# Tuning a nanobody against a Bacillales aconitate hydratase

Target, aconitate hydratase (possibly a single domain): MIHCSDRQFVHELIVFELAIRTLKYDFSLLPTFKMHRFYAHMLEQFVESLRIEYAICKKLLAKKGIRLAQFVKVDAYFCDVRLVTAGEELTIRYANQALKIAVEELLFKKLKNESLFPKKHL

Starting nanobody: EVQLLESGGGLVQPGGSLRLSCAASGFTPDYFQEYWVRQAPGKGPEWVSTIFDFGDYTYYADSVKGRFTISRDNSKNTLYLQMNSLRAEDTAVYYCAKSLLTTPSPPADYRGQGTLVTVSS

Here is the predicted structure of the unmutated complex.
């Protein structure tokens, strides 16, 4: 059971998680490039800045009892994202391409040093 | 069961515009996202655009970005797709769909019968 006010943060957590996972997978391919040490250094710094924002979002949702559990492939077009809240498992179906675009937009916003998602002001 | 009705398709010349509508009935209001998918003759389904119930996030396939706009009118419980600068490759049957927060139902099939858009000289 996810309150309407938390749904935006749930979406943002999902996109952060997938962005970090995708970039880490792509890192495994970097050794085939001549300048791989340079690229790895830049991307590690970039990924670390994403992890900071991911951790803030994750902590906020954890205080509300909401945790991202799993991505499950449904078919070539869709995946299911499983969440745990108040001891219940919930499922949100996403179009795979919508998630890919969301991740790309997040990454490009981060490259421009822009605010990626609404942050809790401290 | 959700009942979705797509409308607004038709024959239009290249460069023209159409506005598709998706009216929903029998639907519980607890959905997470709404989207459009299209299927051209002899091709597989292609995701077009998604809008979320919190309204701040809209996403578009690269093939339609800048030309199409997804929107929703909550007072009418209706999803829209404004299609501008139409091209021959936009010819397809267009379907709307909804993703519920707690429903595991697979979106293997598009809702309703769709609405045909034909872009031809």
């Amino acid at each position: 059971m996810i309150h309407c006010s938390d749904r935006q943060f749930v979406h943002e957590l999902i996109v952060f998680e997938l962005a970090i996972r995708t970039l880490k997978y792509d890192f495994s391919l970097l050794p085939t490039f001549k300048m791989h040490r340079f690229y790895a250094h830049m991307l590690e710094q970039f990924v670390e800045s994403l992890r900071i924002e991911y951790a803030i979002c994750k902590k906020l949702l954890a205080k509300k009892g909401i945790r991202l559990a799993q991505f499950v492939k449904v078919d070539a077009y869709f995946c299911d994202v499983r969440l745990v809240t108040a001891g219940e498992e919930l499922t949100i179906r996403y179009a795979n391409q919508a998630l890919k675009i969301a991740v790309e937009e997040l990454l490009f916003k981060k490259l421009k040093n822009e605010s990626l998602f609404p942050k809790k002001h401290l | 069961e959700v009942q979705l009705l797509e409308s607004g398709g038709g024959l239009v010349q290249p460069g023209g515009s159409l506005r598709l509508s998706c009216a929903a009935s029998g639907f519980t209001p607890d959905y997470f996202q709404e989207y459009w998918v299209r299927q051209a003759p002899g091709k597989g389904p292609e995701w077009v655009s998604t809008i979320f119930d919190f309204g701040d996030y809209t996403y578009y396939a690269d093939s339609v970005k800048g030309r199409f706009t997804i929107s929703r009118d909550n007072s009418k419980n209706t999803l829209y797709l404004q299609m501008n600068s139409l091209r021959a490759e936009d010819t397809a049957v267009y379907y709307c769909a909804k993703s519920l927060l707690t429903t595991p139902s697979p979106p293997a099939d598009y809702r309703g019968q769709g609405t045909l858009v034909t872009v031809s000289s």

The site combined target helices carrying R7, H11 and Q97 to E105 with a strand running from E88 to A95. The nanobody's D30 and D53 formed salt bridges with target R7, and its CDR1 and CDR2 aromatics gathered around target H11. Binder Q33 and S99 hydrogen-bonded to the backbone of target R93, while framework W47 lay against target A95, Q97, A98 and I101.

All structures and binding outcomes here were computed, and none came from an experiment. Numbering is sequential along each chain and follows no antibody scheme. "The parent" means the best design going into a round.

## Round 1: T50F/F54E

T50F/F54E was predicted to impair binding and was dropped. In CDR2, F50 gained packing against target A98, but E54 only grazed target C4, whereas F54 had covered target R7, Q8 and H11. Losing that ring plausibly outweighed the new packing, although the two mutations were not separated.

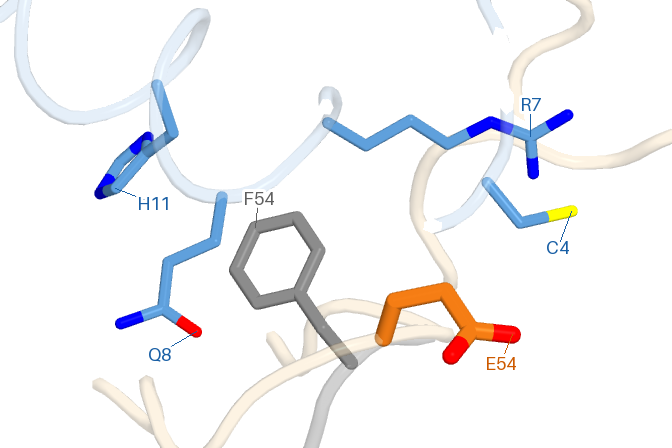
F54E, with the old side chain in gray, the new one in orange, and target C4, R7, Q8 and H11 in blue. Only one of the repeated predictions is pictured each time, with dashes for its possible hydrogen bonds; the text follows the consensus of the predictions, so the two can differ.

## Round 2: F52L

F52L left predicted binding about the same, so F52 stayed. Leucine kept this CDR2 position's contact with target H11 but lost target Y94, which binder Q33 picked up. A smaller hydrophobic side chain seemed sufficient.

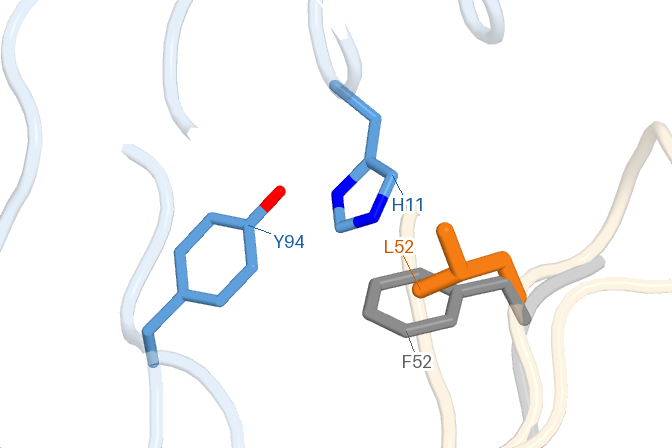
F52L beside target H11 and Y94.

## Round 3: Y57P

Y57P was predicted to improve binding and was carried forward. The CDR2 tyrosine had touched target Q8, H11, E12 and F117, hydrogen-bonding to E12, while proline made no lasting contact. The contacts did not explain the gain, though proline may have restrained the loop in a useful shape.

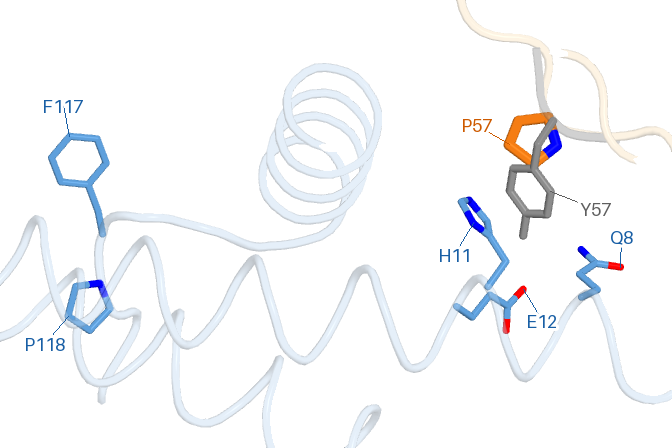
Y57P with target Q8, H11, E12, F117 and P118.

## Round 4: Q33E

With Q33E, the design was expected to be a much weaker binder, and the parent stood. The CDR1 glutamine's hydrogen bond to the backbone of target R93 disappeared. Glutamine's amide can donate a hydrogen bond and glutamate's carboxylate cannot, which probably explains the loss. A new salt bridge from binder D109 to target R93 did not compensate.

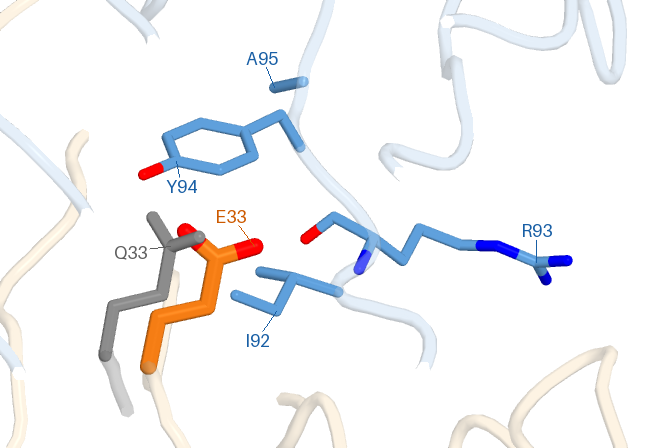
Q33E next to target I92, R93, Y94 and A95.

## Round 5: F54M/Y59N

F54M/Y59N was predicted to impair binding severely and was discarded. Binder Y59 had hydrogen-bonded to target H11 and packed against it and target I101, A102 and E105, whereas the shorter asparagine only skimmed the last three. Binder M54 traded the phenylalanine's contacts for target C4, and binder Q33 lost its backbone partner. Either missing CDR2 ring could have contributed.

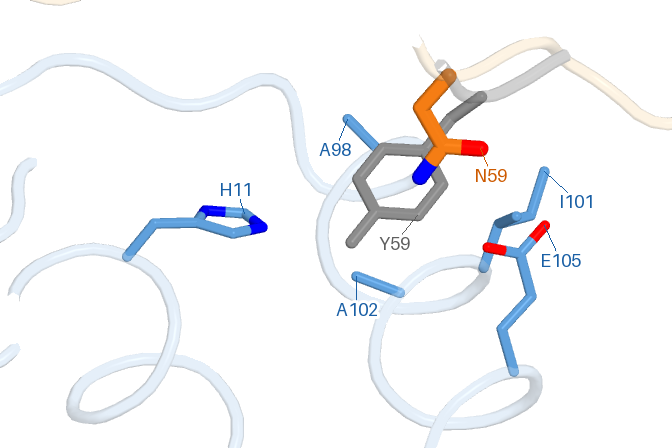
Y59N with target H11, A98, I101, A102 and E105.

## Round 6: D30I/D53G

A much weaker binder was expected from D30I/D53G, so it was not kept. The CDR1 and CDR2 salt bridges to target R7 both vanished, leaving a backbone hydrogen bond between binder I30 and that arginine. Binder S99 also lost its bond to target R93. Removing both acidic partners was a likely cause, though glycine may also have loosened CDR2.

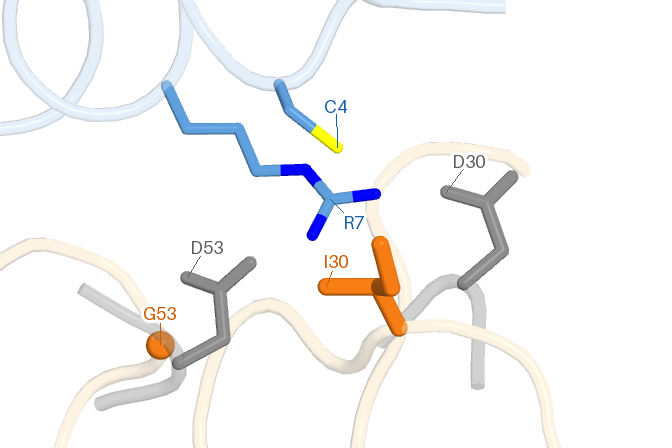
D30I/D53G near target C4 and R7, with the old binder overlaid on the new pose.

## Round 7: D30N/P107G

D30N/P107G made little difference to predicted binding, and the parent was retained. Binder N30 gave up the salt bridge to target R7, and G107 in CDR3 lost proline's marginal contact with target R93. The D30 charge therefore looked dispensable while binder D53 remained.

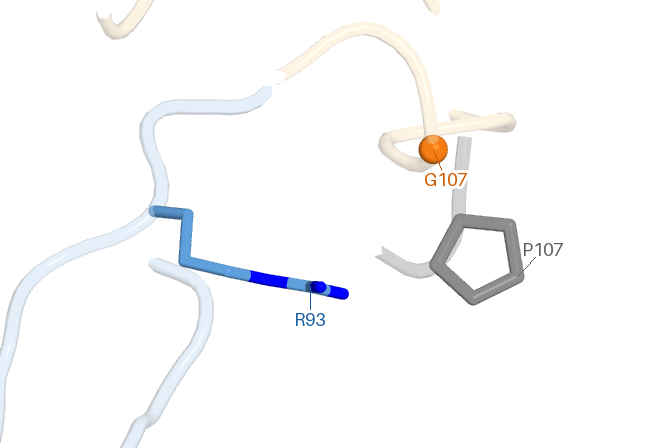
P107G beside target R93.

## Round 8: Y31V

Y31V was expected to bind about as well as the parent and was not adopted. This CDR1 position lost its backbone hydrogen bond to target R7, and neighboring F32 slipped off target V10 and H11. New packing, of binder F52 against target Y94 and binder L101 against target I2, may have offset this.

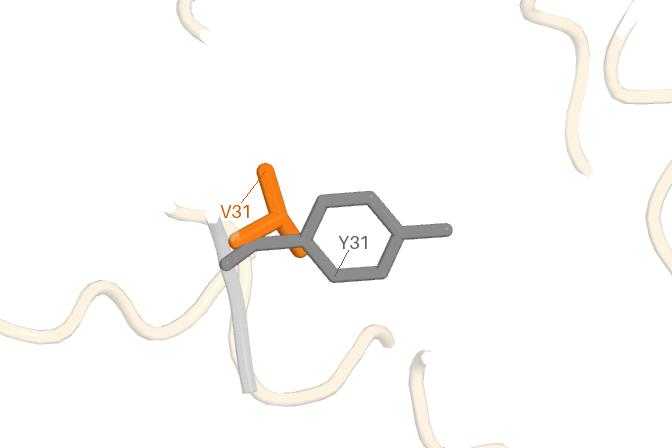
Y31V, with no target residue near enough to draw.

## Round 9: L101I

L101I was expected to give a stronger binder and became the new parent. The CDR3 leucine had rested on target R7 and I92. Isoleucine kept both and also reached target I2 and L90. Since the two side chains are isomers, branching closer to the backbone probably fitted this largely hydrophobic patch better.

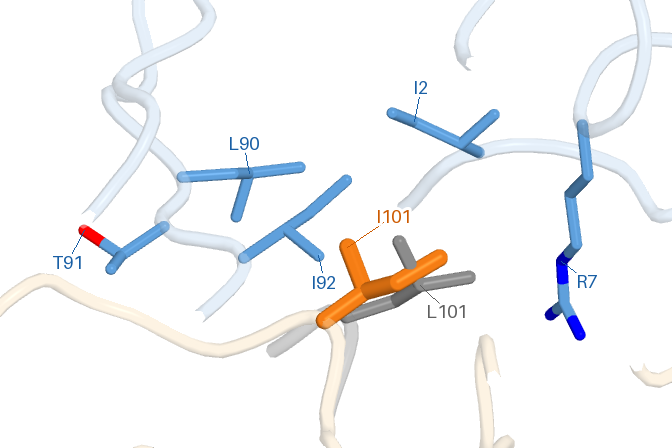
Binder L101I among target I2, R7, L90, T91 and I92.

## Round 10: F32W

F32W was predicted to impair binding, so phenylalanine stayed. The CDR1 tryptophan retained contacts with target R7, H11, I92 and Y94, adding target V10 and a hydrogen bond to Y94. However, binder I101 came away from target I2, R7 and I92. The larger ring apparently made its gains at a neighbor's expense.

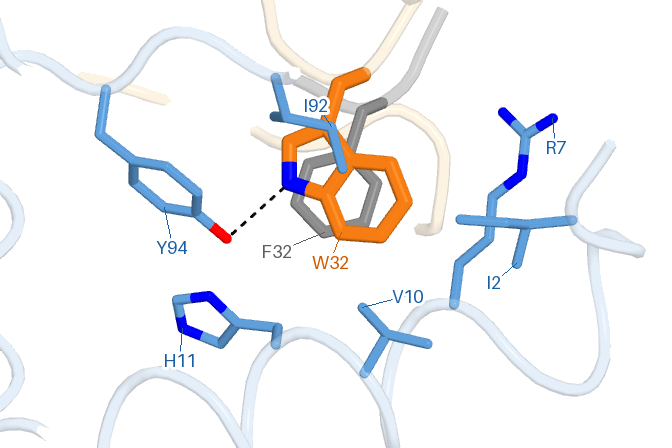
F32W with target I2, R7, V10, H11, I92 and Y94.

## Round 11: T103R/P106R

T103R/P106R was predicted to improve binding, and both CDR3 mutations were kept. Binder T103 had only brushed target E88 to T91, whereas R103 formed a salt bridge with E88. Binder R106 made no persistent contact, but nearby P104 settled against target R82. Added positive charge or a reshaped loop could have helped, and neither mutation could be credited alone.

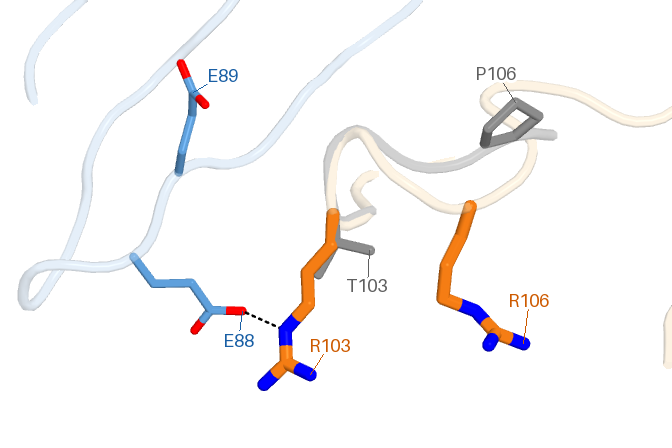
T103R/P106R with target E88 and E89.

## Round 12: R103H

Predicted binding was essentially unchanged by R103H, and arginine stayed. Histidine lost the salt bridge to target E88 and made only light contact with target E89, L90 and T91. This suggested that the previous gain did not depend on that bridge.

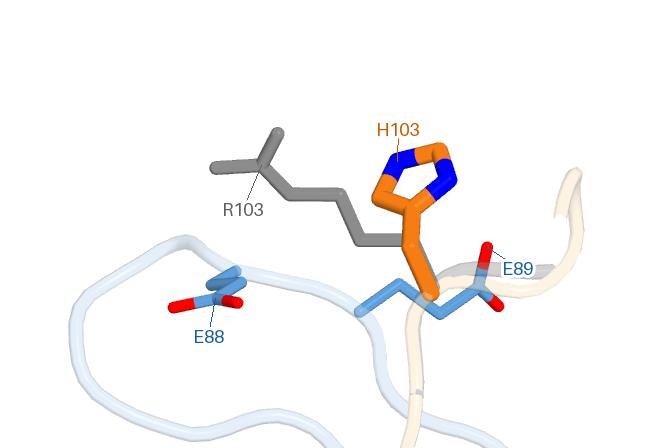
R103H near target E88 and E89.

## Round 13: L100P

L100P was expected to yield a weaker binder and was set aside. The CDR3 leucine had only grazed target T91, I92 and R93, and proline still grazed T91. Farther away, binder Y59 lost its hydrogen bond and packing with target H11. Proline's backbone constraint may have shifted how the nanobody sat.

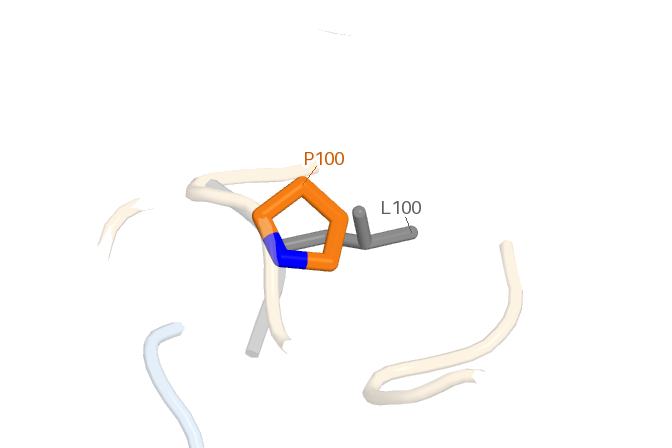
L100P, with no target residue close enough to show.

## Round 14: F32W/A108L

F32W/A108L was predicted to impair binding greatly and was rejected. Tryptophan made the same contacts as in round 10, while L108 in CDR3 added target T91 to alanine's contact with target R93. Meanwhile, binder Y31 lost its backbone bond to target R7, and binder Y59 let go of target H11. Extra bulk again seemed to disturb other contacts, although A108L was never tried alone.

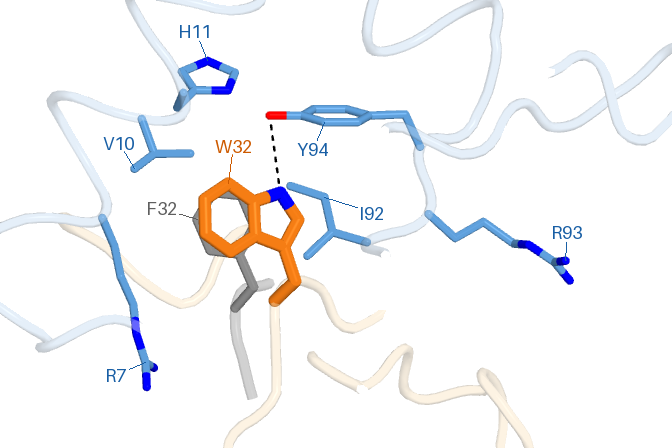
F32W with target R7, V10, H11, I92, R93 and Y94.

## Round 15: R103K

R103K was predicted to be roughly neutral for binding, leaving the parent in place. Lysine kept the charge but lost the bridge to target E88, lightly touching target E89, L90 and T91. As with histidine, the bridge appeared optional.

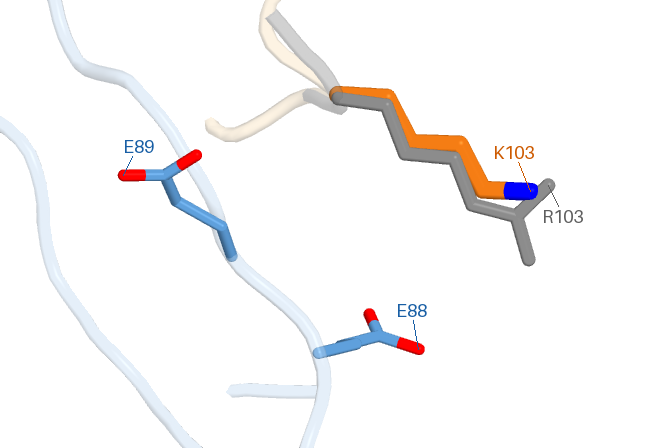
R103K beside target E88 and E89.

## The final design and what this target wants

The best design came from round 11 and carried Y57P/L101I/T103R/P106R. It was expected to be a much stronger binder than the start, and its interface was modelled with confidence.

Final nanobody: EVQLLESGGGLVQPGGSLRLSCAASGFTPDYFQEYWVRQAPGKGPEWVSTIFDFGDPTYYADSVKGRFTISRDNSKNTLYLQMNSLRAEDTAVYYCAKSLITRPSRPADYRGQGTLVTVSS

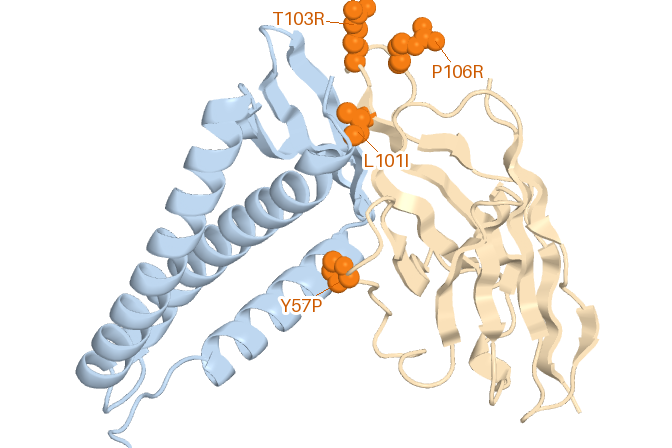
The final complex, with the target in pale blue, the binder in pale orange and the side chains changed from the start as orange spheres.

The predictions favor aromatic cover around target R7 and H11: phenylalanine at binder position 32, and probably F54 and Y59, which were only replaced in double mutants. Leucine was enough at binder position 52. They also favor keeping an acidic partner for target R7, with binder D53 apparently sufficient.

Along the target strand, they favor a hydrogen-bond donor such as glutamine at binder position 33, and isoleucine at binder position 101 against target I2, L90 and I92. Backbone bonds involving binder S99 and T102 and packing by framework W47 completed the core of the modelled interface, but those residues were never varied. Binder P57 and the R103/R106 pair were also favored, although position 103 accepted histidine or lysine about equally.

On the binder, the predictions argue against glutamate at 33, tryptophan at 32, proline at 100, and removing D30 and D53 together. They also favor judging a mutation across the whole interface, since a side chain could gain contacts while its neighbors lost theirs.